Scientist: This site on a hotdog fold thioesterase from the Terrabacteria group mixes greasy side chains with charges and exposed backbone. How can a nanobody cover the first without depriving the others of polar partners?

The target is: MDKPLPDDLASELVYENTIHESLGIRAIEVTADRVVLEMDVTPTVHQPMGLLHGGASAVIAESAASMGSFMNCVPGVEFAVGVDLNITHLRGKRSGMVTATARPIRKGRTVHVWNIDIVGEDGKQVAVARCTLAVRKTAEPAS

The starting nanobody is: EVQLLESGGGEVQPGGSLRLSCAASGFTISSYPMSWYRQAPGKQREWVSTITSDGDTRYAESVKGRFTISRDNAKNTLYLQMSSLRAEDTAVYYCATIMVTIIRGIPIGPRAYWGQGTLVTVKP

Folding the sequences together gives this model.
Amino acid sequence: MDKPLPDDLASELVYENTIHESLGIRAIEVTADRVVLEMDVTPTVHQPMGLLHGGASAVIAESAASMGSFMNCVPGVEFAVGVDLNITHLRGKRSGMVTATARPIRKGRTVHVWNIDIVGEDGKQVAVARCTLAVRKTAEPAS
Amino acid sequence: EVQLLESGGGEVQPGGSLRLSCAASGFTISSYPMSWYRQAPGKQREWVSTITSDGDTRYAESVKGRFTISRDNAKNTLYLQMSSLRAEDTAVYYCATIMVTIIRGIPIGPRAYWGQGTLVTVKP
Repeated sequence: MDKPLPDDLASELVYENTIHESLGIRAIEVTADRVVLEMDVTPTVHQPMGLLHGGASAVIAESAASMGSFMNCVPGVEFAVGVDLNITHLRGKRSGMVTATARPIRKGRTVHVWNIDIVGEDGKQVAVARCTLAVRKTAEPAS
Repeated sequence: EVQLLESGGGEVQPGGSLRLSCAASGFTISSYPMSWYRQAPGKQREWVSTITSDGDTRYAESVKGRFTISRDNAKNTLYLQMSSLRAEDTAVYYCATIMVTIIRGIPIGPRAYWGQGTLVTVKP
């Protein structure tokens, strides 16, 4: 009797009806070594003075690191949880778009650390971030 | 098209050795976590081993010291060297990875990809 192969190694991540969709965050690349996300700078992501909200930059930075960290976990055994995000806002942006590129600093057994660079379409820095994630094991079934 | 094709299974005496291979196509194995899982008849799938994109190796406690995961990036092939085999190691062994697909800027997944499996039988 054939058993179906399990499909639960990778929990489906739902991006619809989340902050990812609300802010218009688009994925360009998601791999174990690099995550590239983009976001248009429109009134949806403005702070009250009409510049890109620093918190919107923080969201796209955290998302990029989280997605990359998940790709470095043992499937079905581990997952990653955000612990710390440090972000430095370097330049105001009123329009256009930003690109967040996450690259690993460390892929440890219990800790992942990512660097995220946020640049405008002109290549100039908008923000730089570092995100630390803890690697946790999935809960074992009750025994 | 992502494909994973396992080979190298067979019958072996207790204490024997086998090497499993997983030929991958449609992606570069060094860019993804590559894993071995196994499923014995009537039991749930069990994680065996993983090699990360950086080459770090992880093992289930039941196989530590007996099994070695490795890869050949030039051949895009994952291996599992099994030694000191026991009756409890009898199972279908599966090669697996996870990937995210992007459609119109929307990430889908991660989604698991599996091979068809290769049977390892350790004689009683």

Colleague: All structures and binding effects here are computed, not measured. Numbering is sequential along each chain, with no antibody scheme, and residues are the binder's unless we call them the target's.

Scientist: In CDR3, G105 shares a backbone hydrogen bond with target A27. Is G105→N tolerated without loss of affinity?

Colleague: No, predicted affinity drops. Asparagine keeps that bond, adds another to the same backbone and rests against target R26, so the contacts don't explain the loss.

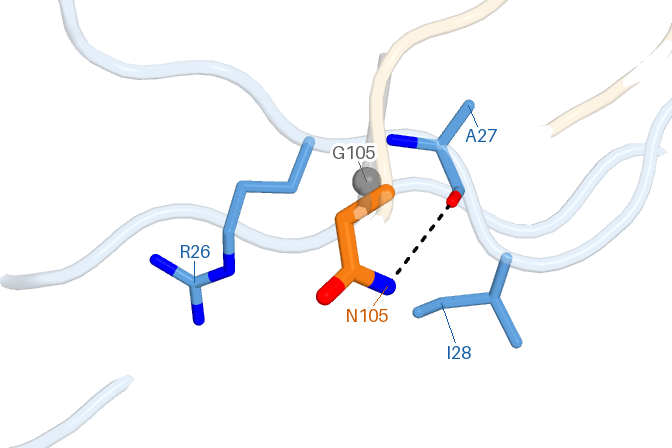
G105→N beside target R26 and A27, with the old side chain gray, the new one orange and target residues blue. Throughout, dashed lines are the polar contacts of just the one model drawn; a bond that most other predictions lack is treated as absent in the text.

Scientist: S30 has no lasting contact, G109 bonds to target L13's backbone, and R111 grazes target A10. Suppose we swap in S30→N + G109→Q + R111→I. Is that an upgrade?

Colleague: No, a predicted downgrade. Q109 bonds to target S11's backbone instead, while N30 and I111 find no steady partner. The loop may shift, but no single substitution can be blamed.

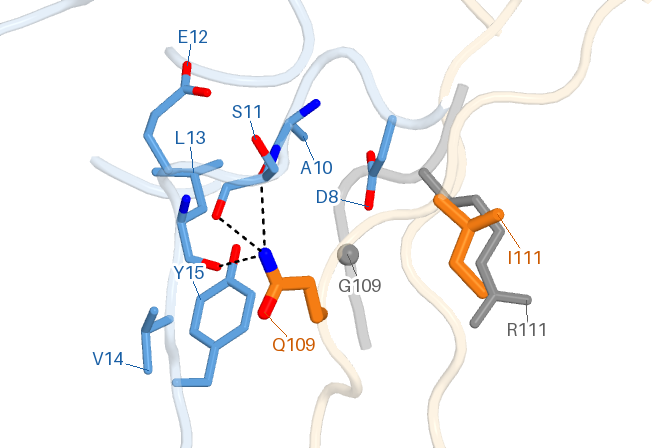
G109→Q + R111→I near target A10, S11 and L13.

Scientist: I108 has no steady partner, and P110 lies against target L13 and F70. How does I108→K + P110→L change affinity?

Colleague: It is predicted to raise it, making this the running best. K108 forms a salt bridge with target E16 and a backbone bond with target Y15. L110 keeps proline's partners and adds target A10. Charge pairing and hydrophobic coverage may both contribute.

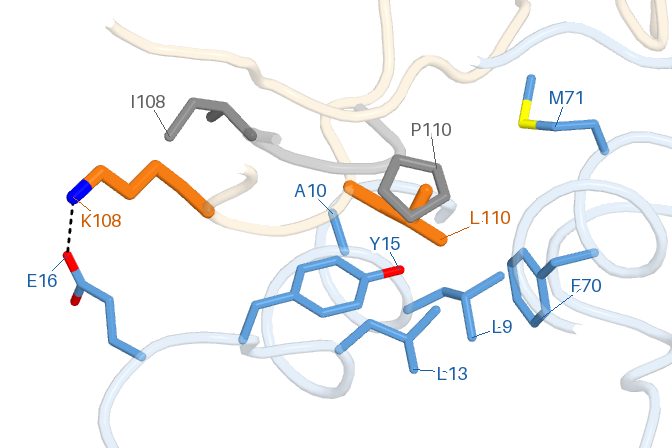
I108→K + P110→L with target L13, Y15, E16 and F70.

Scientist: S31 now meets target T31 and A32, while P107 nestles among target Y15, R26, A27 and M67. Should S31→I + P107→I be considered a downgrade from the running best?

Colleague: Yes, a large predicted downgrade. I31 keeps serine's contacts, but I107 loses target R26, and K108 loses its backbone bond. Proline may help shape this loop, though its effect isn't isolated.

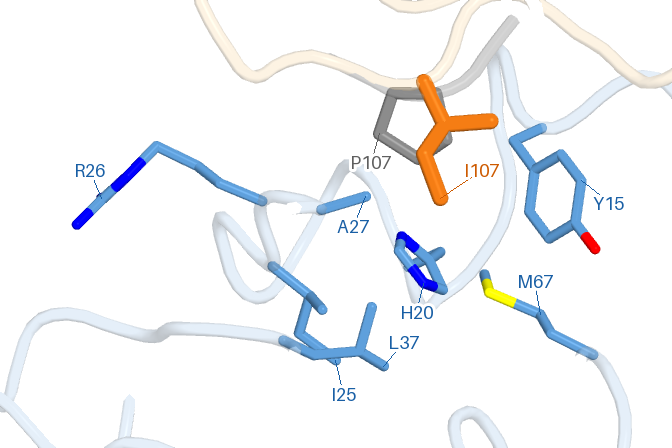
P107→I among target Y15, R26, A27 and M67.

Scientist: In CDR2, S53 hydrogen-bonds to target N72 and K107, and D56 pairs with target R109. Does S53→T + D56→S make the binder weaker?

Colleague: Yes, far weaker in the prediction. T53 bonds to target D33 and K107, but S56 loses its partner, and D54's salt bridge to target K107 also goes. Losing these charge pairs is a plausible cause.

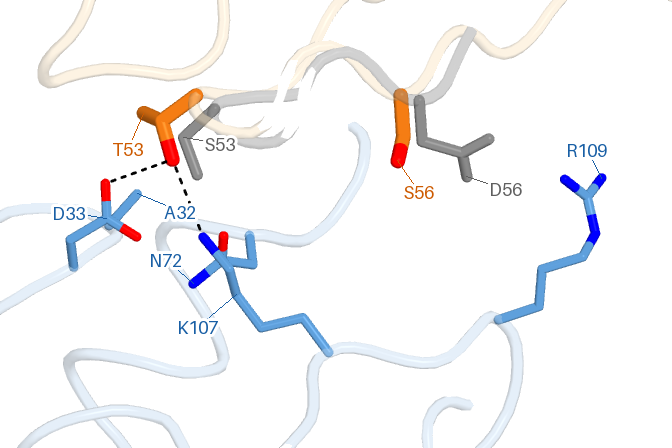
S53→T + D56→S near target D33, K107 and R109.

Scientist: In CDR3, I102 leans on target A27. Is I102→Y tolerated?

Colleague: No, computed affinity falls sharply. Tyrosine still touches target A27, but K108's salt bridge disappears. Perhaps the larger ring displaces the loop.

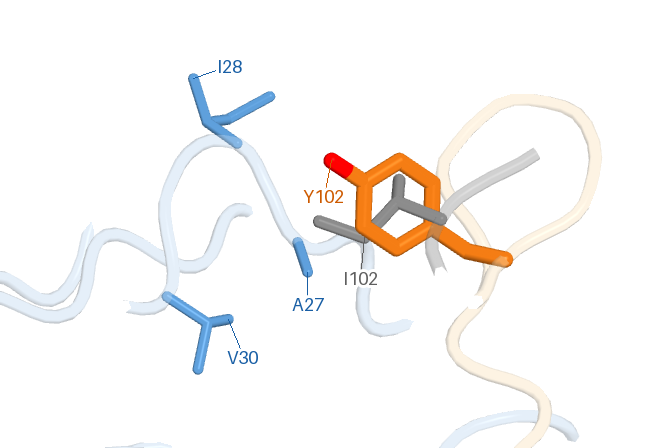
I102→Y beside target A27, I28 and V30.

Scientist: In CDR1, P33 sits against target M71 and P75. Would swapping in P33→F be an upgrade?

Colleague: No, a steep predicted downgrade. Phenylalanine moves onto target N72, C73 and V74, and may be too bulky for this spot.

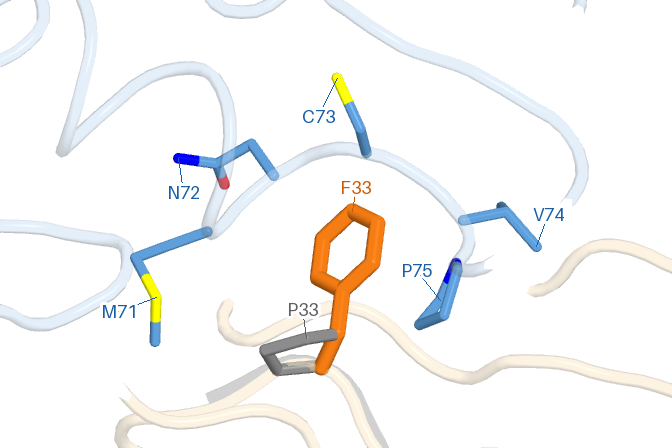
P33→F along target M71 through P75.

Scientist: K108 holds target Y15 and E16, L110 covers target A10, L13 and F70, and A112 skims target D7 and A10. How does K108→L + L110→P + A112→Q change affinity?

Colleague: It is expected to lower it greatly. P110 still finds hydrophobic partners and Q112 reaches target L9 and P75, but L108 gives up both the salt bridge and the backbone bond. That loss may matter, although the three effects are entangled.

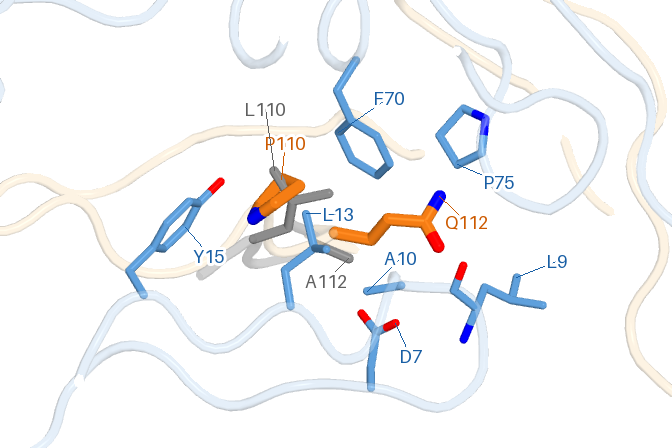
L110→P + A112→Q near target L9, L13, F70 and P75.

Scientist: Back to P33, against target M71 and P75. Should P33→V count as a downgrade?

Colleague: No, a predicted upgrade, and it joins the running best. Valine settles on target N72, while S53 switches from that residue to target D33. Phenylalanine causes the same switch, so valine's compact size is the likelier advantage.

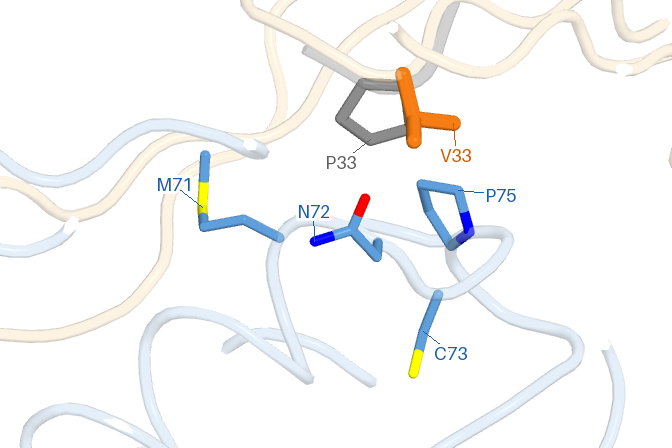
P33→V beside target M71, N72 and P75.

Scientist: In CDR3, I98 touches target A10 and P75. Does I98→R weaken binding?

Colleague: Yes, modelled binding is much weaker. Arginine bonds to target F70's backbone and lies against target F70 and P75, but K108 and L110 lose their backbone bonds to target Y15 and L13. In this loop, accommodating it seems to disturb the neighbors.

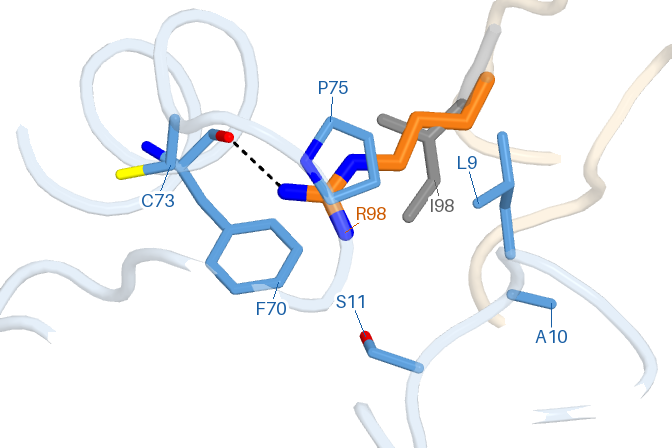
I98→R near target A10, F70 and P75.

Scientist: With I98 still on target A10 and P75, V100 touches target Y15 and V30, and A112 brushes target P6. Is I98→R + V100→A + A112→V tolerated?

Colleague: Yes, and predicted affinity even improves, so all three carry forward. R98 bridges the backbones of target S11 and F70 and lies along target F70, M71 and P75. A100 keeps target V30, V112 reaches target P75, and the backbone bonds of K108 and L110 survive. Since arginine alone hurts, one or both companions probably help it fit.

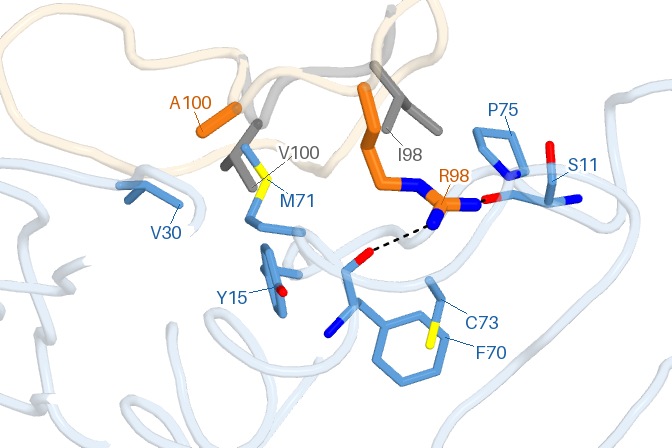
I98→R + V100→A with target S11, V30, F70 and P75.

Scientist: I102 rests on target A27, and G105 bonds to that residue's backbone. Suppose the next step is I102→R + G105→N. An upgrade?

Colleague: No, more of a wash in the prediction, so the running best stands. R102 only grazes target A27, and N105 keeps the backbone bond. Asparagine's earlier cost may depend on context or be offset here.

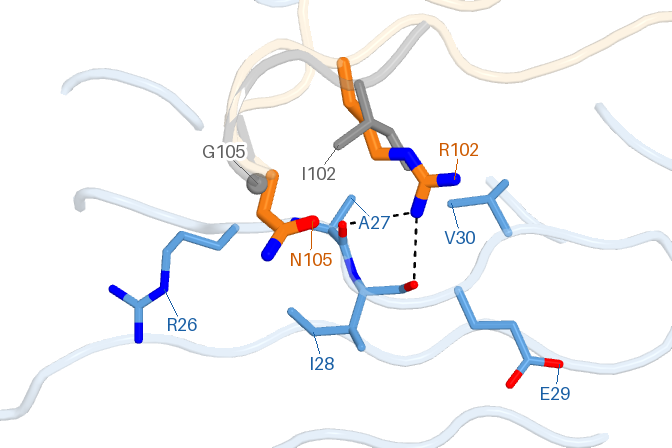
I102→R + G105→N along target R26 through V30.

Scientist: Y32 touches target T31 and M71. L110 bonds to target L13's backbone and covers target L13, Y15, M67 and M71, while R111 has no stable contact. How does Y32→N + L110→W + R111→H change affinity?

Colleague: The prediction is lower affinity. N32 and H111 make only glancing contacts. W110 covers target L13, M67 and F70, but its backbone bond moves to target S11, and K108's salt bridge breaks. Either a displaced loop or the lost ring at 32 could be responsible.

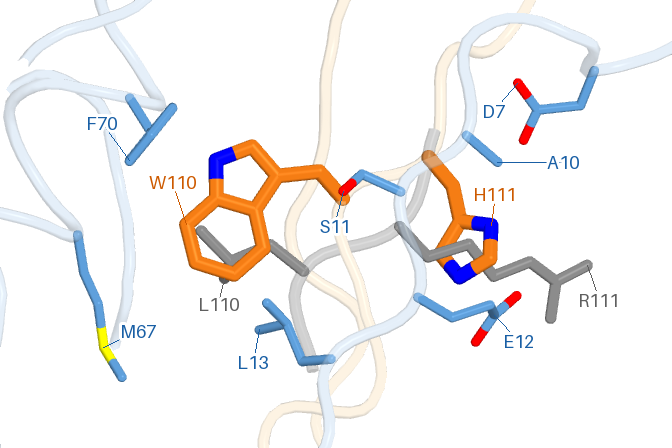
L110→W + R111→H near target S11, L13, M67 and F70.

Scientist: Y32 lies on target T31 and M71, and A100 on target V30. Is Y32→F + A100→P a downgrade?

Colleague: No, essentially a lateral move as computed, and it isn't kept. Both keep their partners, suggesting that tyrosine's hydroxyl adds little.

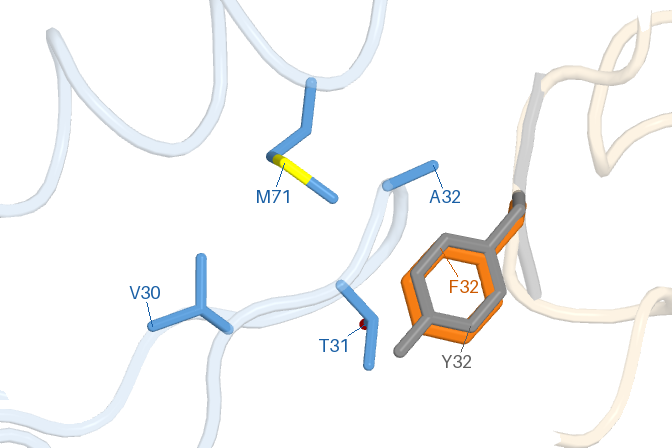
Y32→F beside target T31 and M71.

Scientist: V33 touches target N72, A100 touches target V30, and K108 holds target Y15 and E16. Does V33→P + A100→V + K108→R make a weaker binder?

Colleague: Yes, it is predicted to be far weaker. P33 returns to target M71, V100 regains target Y15, and R108 reproduces lysine's contacts. The reversions are therefore likelier culprits, perhaps by undoing the gain at 33 and crowding R98.

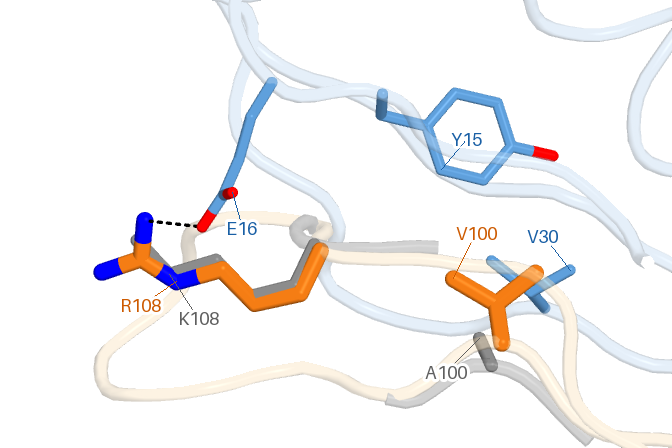
A100→V + K108→R with target Y15, E16 and V30.

Scientist: S53 bonds to target D33 and K107, K108 holds target Y15 and E16, and L110 covers target L13, Y15, M67 and M71. Is S53→T + K108→R + L110→P tolerated?

Colleague: No, much predicted affinity is lost. T53 bonds only to target K107, and R108 merely brushes target E12. P110 touches target L13, F70 and M71, but the backbone bond to target L13 is gone. Proline, rigid and lacking an amide hydrogen, may misalign this stretch, though the other substitutions could share the blame.

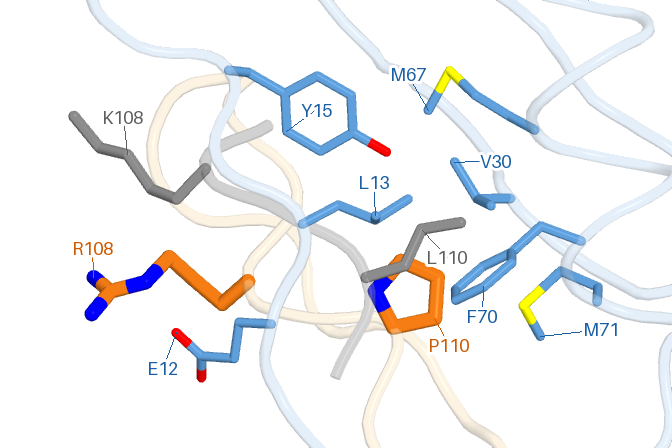
K108→R + L110→P near target E12, L13, F70 and M71.

Scientist: Which design comes out best overall?

Colleague: The one carrying P33→V + I98→R + V100→A + I108→K + P110→L + A112→V. It is predicted to bind far better than the start, and its interface is modelled with confidence.

Its sequence is: EVQLLESGGGEVQPGGSLRLSCAASGFTISSYVMSWYRQAPGKQREWVSTITSDGDTRYAESVKGRFTISRDNAKNTLYLQMSSLRAEDTAVYYCATRMATIIRGIPKGLRVYWGQGTLVTVKP

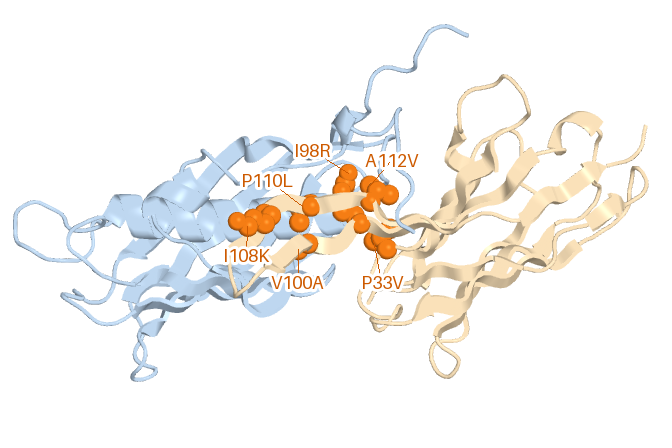
The final complex, with the target pale blue, the binder pale orange and side chains that differ from the start as orange spheres.

Scientist: So what does this target want from a binder?

Colleague: The predictions favor a CDR3 that combines backbone pairing with well-sized side chains. Positions 105, 108 and 110 bond to the backbone of target A27, Y15 and L13. Lysine at 108 answers target E16, and leucine at 110 covers the hydrophobic patch. Arginine at 98 bridges target backbone groups, but is favored only alongside the changes to alanine at 100 and valine at 112.

In CDR1, they favor compact valine at 33 and probably an aromatic ring at 32. In CDR2, they favor keeping S53, D54 and D56 opposite target K107 and R109. Framework Y37 and W47 also meet the target, but remain untested.

They disfavor large rings at 33 and 102, and combinations that remove P107, replace L110 with proline or tryptophan, or break the salt bridges. Extra contacts alone don't ensure better predicted binding, so judge each side chain by what its neighbors keep as well.